Q: The target is the ATP-dependent Clp protease adapter protein ClpS from Helicobacter pylori.

Target sequence: MKMHQIPTPTMSQVIMLNDSITTAEFMVSALRDFFDKPLEEAQKLMLSIHRDGDGVCGVYPYEIAIYKAVCVRDKARARFPLRLMVQEVK

Starting nanobody, numbered sequentially: EVKLVESGGGLVQPGGSLRLSCAASGFTSSIAVTGWYRQTPGKQRDLVADIIGGRRTIYGDSVKGRFTISRDNTKNTVYLQMNSLKPEDTAVYYCAAFDERDFWEPYWGQGTQVTVSS

Co-folded model of the target and the binder:
């Protein structure tokens, strides 16, 4: 492909923030369903998020990172105040 | 300030079509997603469609193949083309905009009523 290609996508990380209301079960299900974590890895990451206050769910091209964050937020918003951020990785 | 104004709602017969518009102003470069959500009384707002970067789209399962979201960057306007409307599409439709730095709470419009009834 030549000069007409879309610029190389910026890689971004999706960060999940801990809170006192969102259940461990929901966080694990989101990590499995939207970030493709195997169960054991999702559980370990959920515990890490609780312990550290936040955690990186994955690194993706910018538009994909945004897409995943929106999907999780849309599933959570009726029940849980789960917050996510997307940050560029240098 | 970010402001979203919906228009185009109304009463339509089953099988009919409507086109919703969302006029946006005050957007910063960090506004990453614009979309349409809908709400019936006593229920939460459900995803209808999101558009990311003006190209990538996400649709709710019940509207796939019938609704199309699009964006006209020259007018700062997001559209929802609604075809093959069904009574279960009856709801208040809201335009929403999300900042990439905080997906906690989007900016919302005031909503426009869509009623599909024979």
């Amino acid at each position: 492909m030549k000069m007409h290609q879309i610029p190389t996508p910026t890689m971004s990380q999706v960060i999940m923030l801990n809170d006192s209301i969102t259940t461990a079960e929901f966080m694990v299900s989101a990590l499995r369903d939207f970030f493709d974590k195997p169960l054991e890895e999702a559980q370990k990451l959920m515990l890490s998020i609780h312990r550290d206050g936040d955690g990186v769910c994955g690194v993706y091209p910018y538009e994909i990172a945004i897409y995943k964050a929106v999907c999780v937020r849309d599933k959570a918003r009726a029940r849980f105040p789960l917050r996510l951020m997307v940050q560029e990785v240098k | 300030e970010v402001k979203l104004v919906e228009s185009g709602g109304g009463l339509v017969q089953p099988g009919g079509s409507l086109r919703l518009s969302c006029a946006a102003s005050g957007f910063t470069s960090s506004i990453a997603v614009t979309g349409w959500y809908r709400q019936t009384p006593g229920k939460q707002r459900d995803l209808v469609a999101d558009i990311i970067g003006g190209r990538r789209t996400i649709y709710g399962d019940s509207v796939k193949g019938r609704f199309t979201i699009s964006r006209d960057n020259t007018k700062n306007t997001v559209y929802l083309q609604m075809n093959s409307l069904k009574p279960e599409d009856t709801a208040v439709y809201y335009c929403a905009a999300f900042d990439e730095r905080d997906f906690w709470e989007p900016y919302w419009g005031q909503g426009t009523q869509v009623t599909v009834s024979s």

A: All structures and outcomes here are computed predictions, with no experimental confirmation.

Q: What does mutating the binder's glutamate 100 to methionine, in CDR3, do?

A: It is predicted to be harmful. Glu100 hydrogen-bonds to and rests against the target's Tyr62, while its backbone pairs with target Val86. Methionine lacks the carboxylate, which may be why no reliable complex emerges. The starting design remains the baseline.

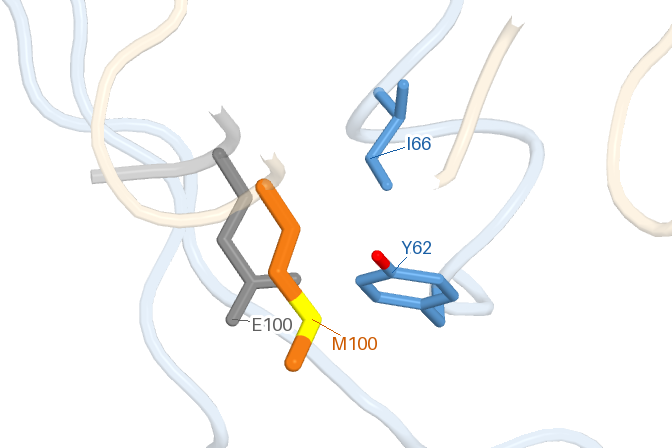
Glutamate 100 to methionine, with the old side chain gray, the new one orange, and target Tyr62 and Ile66 blue. The close-ups each come from a single predicted structure, whose polar contacts are dashed; only those that persist from model to model count as bonds in the text.

Q: What about isoleucine 52 to valine in CDR2, with glutamate 100 to proline and tryptophan 104 to threonine in CDR3?

A: This design is expected to reduce affinity and is dropped. In the baseline, Ile52 lies against target Ile66 and Tyr67, and Trp104 against target Pro81 and Arg83. The mutant cannot be placed with confidence, and no single mutation can be blamed.

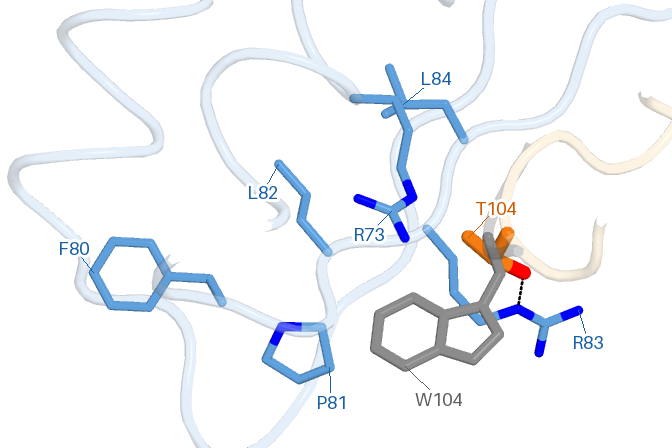
Tryptophan 104 to threonine, near target Arg73, Pro81 and Arg83.

Q: And threonine 34 to methionine, arginine 56 to tyrosine and phenylalanine 103 to valine, one in each CDR?

A: Together they are predicted to be slightly helpful, and the design becomes the baseline. Arg56 only grazes the target helix, whereas Tyr56 settles against its Glu63, Ile64 and Tyr67. The smaller Val103 keeps target Ile66 but gives up phenylalanine's packing with Ala69, Val70 and Val86. Binder Asp50 gains a salt bridge to target Arg73, and position 34 makes no lasting contact either way.

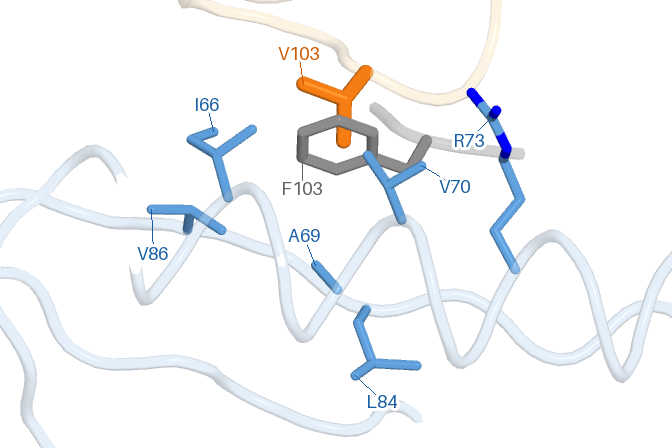
Phenylalanine 103 to valine, beside target Ile66, Ala69 and Val70.

Q: How do phenylalanine 98 to alanine, tryptophan 104 to threonine and glutamate 105 to asparagine fare in CDR3?

A: They are expected to enhance affinity slightly and are carried forward. Ala98 loses contact with target Arg73, and Asn105 gives up a salt bridge to target Arg83, while Thr104 retains much of tryptophan's packing. Binder Ala32 and Val33 gain contacts with target Ile66 and Val70, so trimming CDR3 may let CDR1 sit closer.

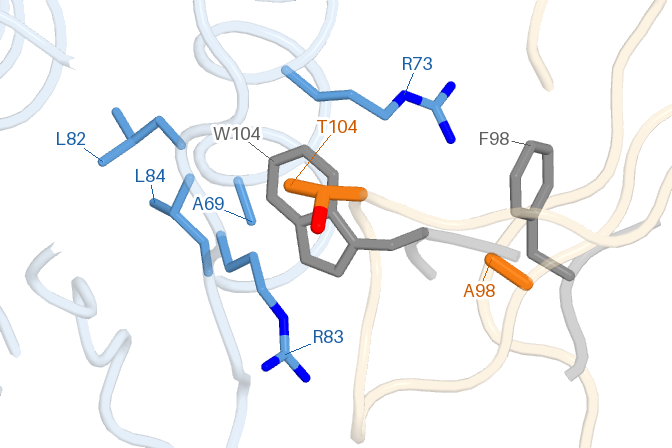
Tryptophan 104 to threonine and phenylalanine 98 to alanine, with target Arg73, Arg83 and Leu84.

Q: What comes of glutamate 100 to tyrosine, valine 103 to phenylalanine and asparagine 105 to tryptophan?

A: The set is predicted to be very damaging, with no dependable binding mode, so the baseline stands. It removes the glutamate that bonds to target Tyr62 and may crowd CDR3 with rings, although Phe103 itself fits in the starting design.

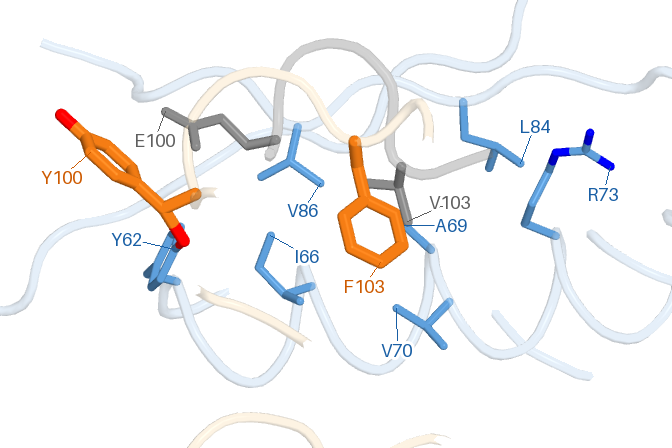
Valine 103 to phenylalanine and glutamate 100 to tyrosine, with target Tyr62, Val70 and Val86.

Q: And valine 103 to isoleucine alone?

A: This mutation is predicted to be highly advantageous and joins the baseline. Ile103 keeps valine's packing with target Ala69 and Val70 and its backbone bonds to Arg73 and Leu84, while also reaching Ile66. The extra carbon probably fills this hydrophobic patch better. In the binder framework, Gln44 gains a hydrogen bond and Asp46 a salt bridge, both to target Arg77.

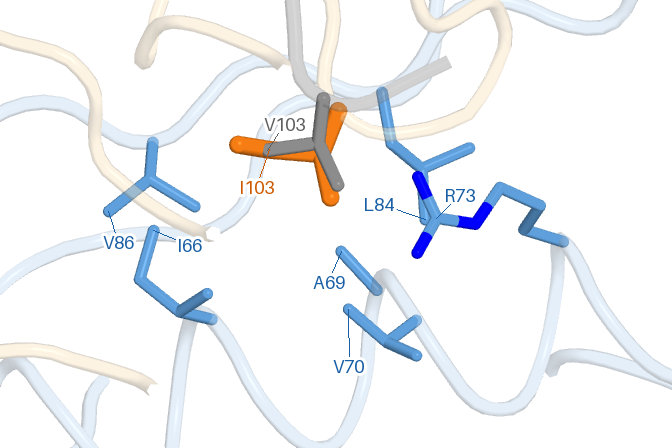
Valine 103 to isoleucine, among target Ile66, Ala69 and Val70.

Q: What does isoleucine 52 to valine do by itself?

A: It is expected to reduce affinity sharply, so isoleucine stays. Val52 still touches target Glu63 and Ile66 but no longer Tyr67, suggesting that the missing carbon is needed to span the helix face. The framework's polar links to target Arg77 also disappear.

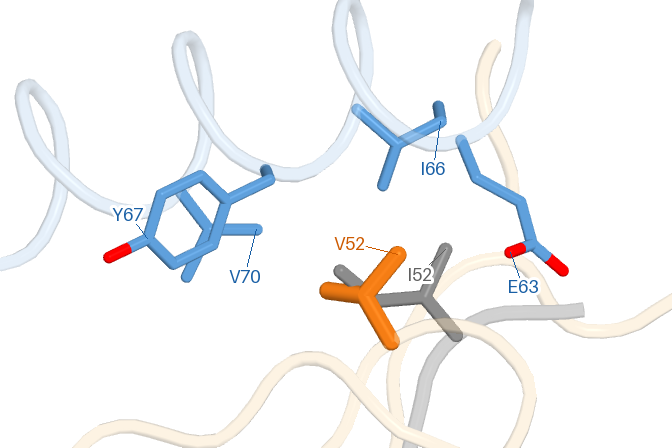
Isoleucine 52 to valine, facing target Glu63, Ile66 and Tyr67.

Q: Suppose CDR3 takes aspartate 102 to tyrosine, isoleucine 103 to tyrosine and proline 106 to glutamine?

A: That is predicted to be very harmful and is not kept. The original residues lie against the target's Arg83, hydrophobic patch and Arg73, respectively. The tyrosines may be too bulky, but without a trustworthy complex this is conjecture.

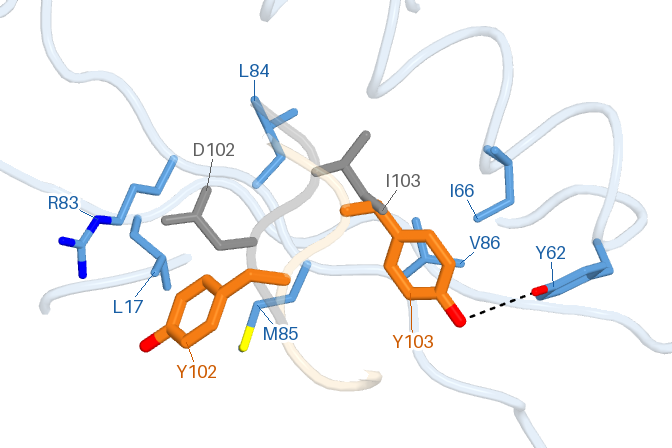
Isoleucine 103 to tyrosine and aspartate 102 to tyrosine, near target Ile66, Arg83 and Met85.

Q: How about isoleucine 52 to serine, alanine 98 to tyrosine and aspartate 102 to tyrosine?

A: Predicted affinity falls steeply, and the baseline holds. Small, polar serine is unlikely to replace Ile52's packing on the target helix, and tyrosine adds bulk where Ala98 only brushes target Arg73. The binder's placement is too uncertain to separate these effects.

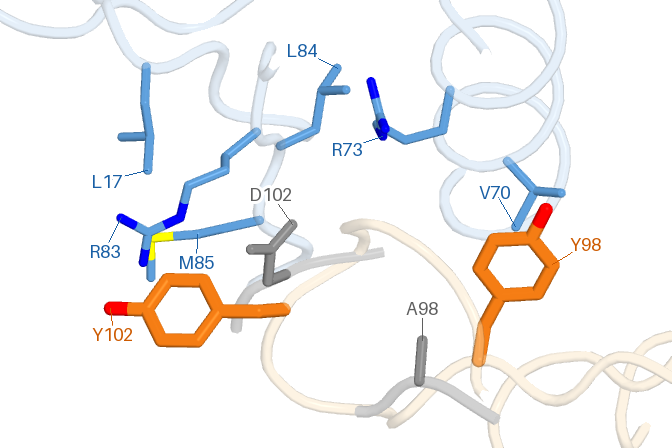
Aspartate 102 to tyrosine and alanine 98 to tyrosine, with target Arg73 and Arg83.

Q: What follows from isoleucine 52 to valine, tyrosine 56 to lysine and proline 106 to glutamine?

A: The design is predicted to be strongly damaging and is set aside. Both CDR2 positions lose target Glu63, even though lysine is opposite to it in charge. Gln106 gains a hydrogen bond to target Arg77, but binder Gln44 and Asp46 lose their bonds there. Val52, already unfavorable alone, may explain much of the decline.

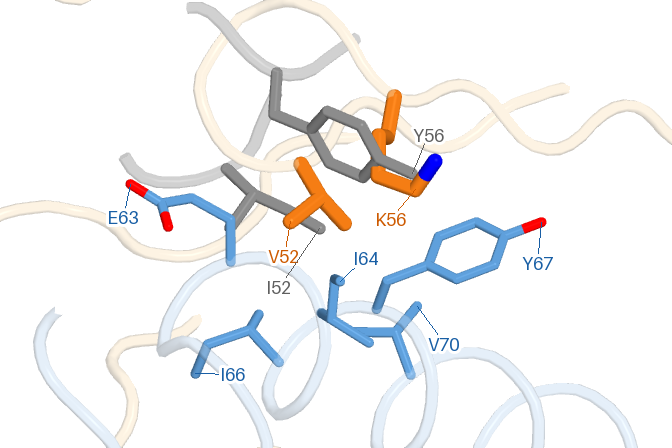
Isoleucine 52 to valine and tyrosine 56 to lysine, along target Glu63, Ile66 and Tyr67.

Q: And aspartate 50 to methionine in CDR2, with arginine 101 to tryptophan and isoleucine 103 to methionine?

A: These are expected to reduce affinity greatly and are discarded. No convincing complex forms. Methionine cannot reproduce Asp50's salt bridge to target Arg73, and may fit the hydrophobic patch less snugly than branched Ile103. Arg101 bonds to target Arg83 through its backbone, so its side chain's role is unclear.

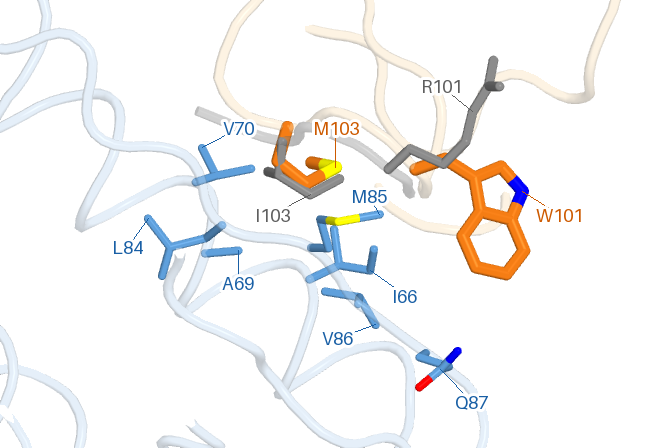
Isoleucine 103 to methionine and arginine 101 to tryptophan, near target Ile66, Met85 and Val86.

Q: What about alanine 32 to methionine in CDR1, tyrosine 56 to leucine and isoleucine 103 to valine?

A: The combination is predicted to be very harmful, leaving the baseline unchanged. It undoes the favorable Ile103, removes the ring lying on target Glu63 and Tyr67, and lengthens a side chain already touching target Ile66. Any of these could contribute, as the new contacts cannot be resolved.

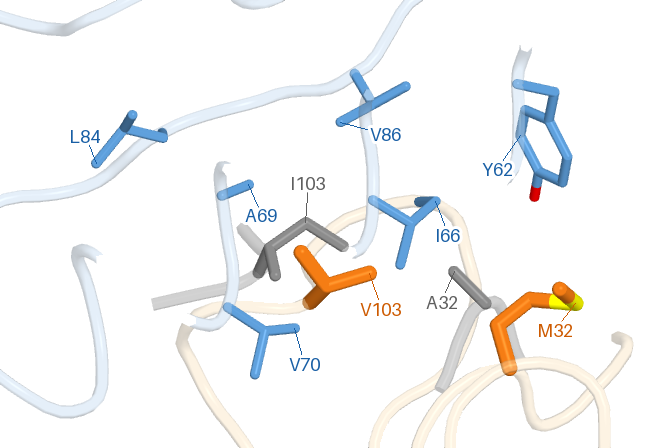
Isoleucine 103 to valine and alanine 32 to methionine, with target Tyr62, Ile66 and Val70.

Q: How does aspartate 102 to isoleucine fare alone?

A: A large loss of affinity is expected, so it is rejected. Asp102 rests against target Arg83, whereas Ile102 finds no stable partner. The binder shifts and loses its polar links to target Arg77, suggesting that a negative charge near Arg83 helps position the loop.

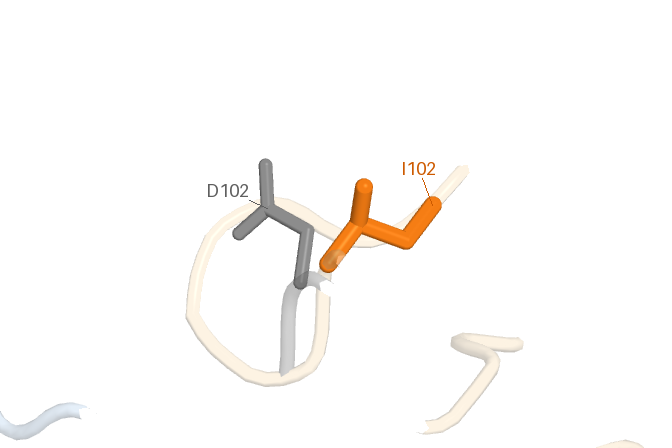
Aspartate 102 to isoleucine, with the old binder overlaid on the new pose.

Q: And proline 106 to asparagine?

A: It is predicted to be highly damaging, and proline remains. Asn106 trades packing against target Arg73 for a hydrogen bond, while binder Tyr37 and Gln44 lose hydrogen bonds to target Asp74 and Arg77. Other polar contacts appear, so the contacts do not clearly explain the drop. Proline's rigidity may matter.

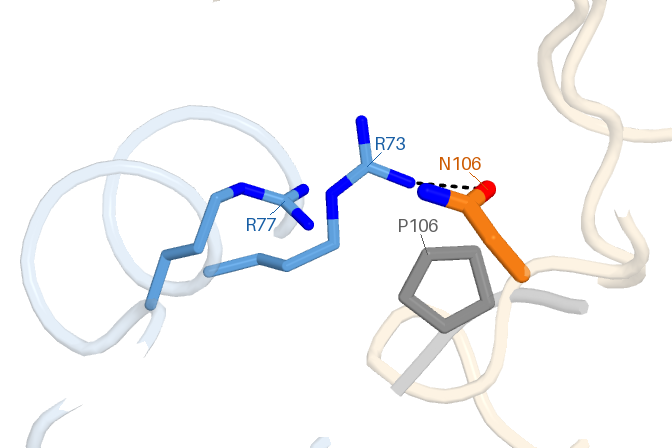
Proline 106 to asparagine, beside target Arg73 and Arg77.

Q: What happens with glycine 53 to lysine in CDR2, glutamate 100 to phenylalanine and isoleucine 103 to tyrosine?

A: They are expected to reduce affinity severely and are not adopted. Gly53 has no persistent target contact, but the rings replace Glu100's bond to target Tyr62 and Ile103's compact packing. Those losses plausibly explain why no reliable arrangement appears.

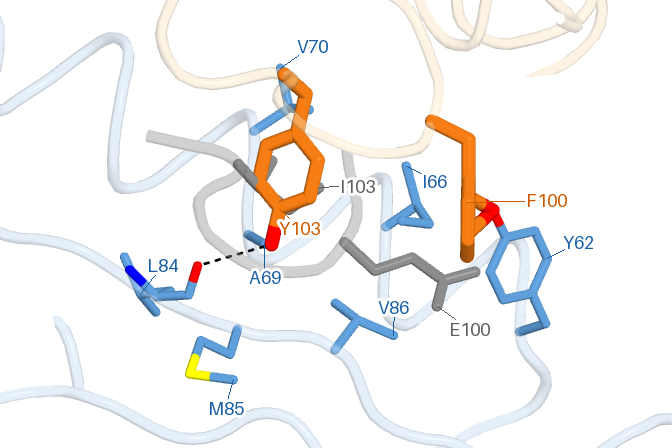
Isoleucine 103 to tyrosine and glutamate 100 to phenylalanine, near target Tyr62, Ile66 and Val86.

Q: And aspartate 102 to leucine?

A: This is predicted to be very harmful, so aspartate stays. Leu102 still touches target Arg83, which suggests that packing cannot substitute for aspartate's charge or polarity. Binder Val33 also loses target Ile66, and the framework's bonds to target Arg77 break.

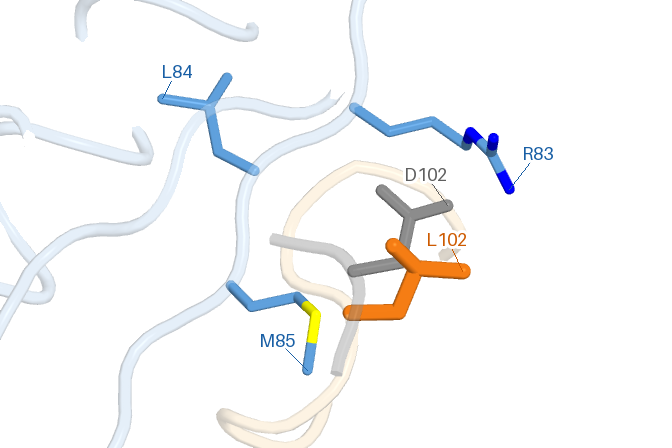
Aspartate 102 to leucine, with target Arg83, Leu84 and Met85.

Q: Which design is best overall?

A: The one that introduces Ile103, with predicted binding far better than the start. It also carries Met34, Tyr56, Ala98, Thr104 and Asn105, and its interface is modelled with confidence.

Final sequence: EVKLVESGGGLVQPGGSLRLSCAASGFTSSIAVMGWYRQTPGKQRDLVADIIGGRYTIYGDSVKGRFTISRDNTKNTVYLQMNSLKPEDTAVYYCAAADERDITNPYWGQGTQVTVSS

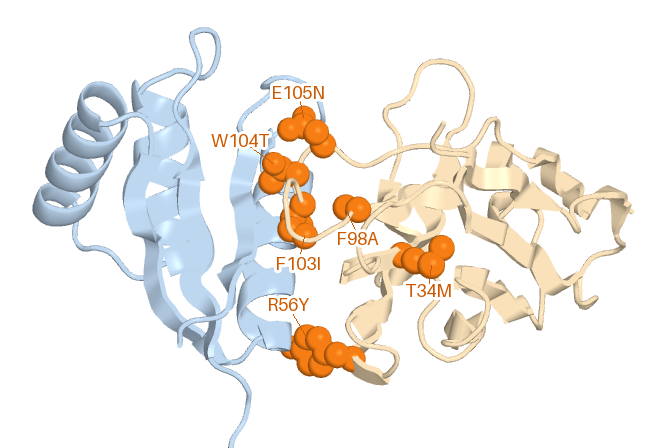
The final complex, with the target pale blue, the binder pale orange and the mutated side chains as orange spheres.

Q: What does this target want from a binder?

A: The predictions favor closely fitted hydrophobic side chains on the target helix around Ile66, Tyr67 and Val70. Isoleucine at binder positions 52 and 103 has the clearest support, since valine does much worse at each. Binder Ala32, Val33, Tyr56 and Ile58 extend that surface.

They also favor a CDR3 whose backbone pairs with target Leu84 and Val86, with glutamate at 100 for target Tyr62, aspartate at 102 beside target Arg83, and proline at 106. Polar binder residues Tyr37, Gln44, Asp46 and Asp50 meet the target's Arg73 and Arg77.

The predictions argue against shortening either isoleucine, replacing the CDR3 acids at 100 and 102 with hydrophobic residues, or giving up Pro106. Adding large aromatic residues to CDR3 also looks unfavorable, though that evidence comes only from combined mutations.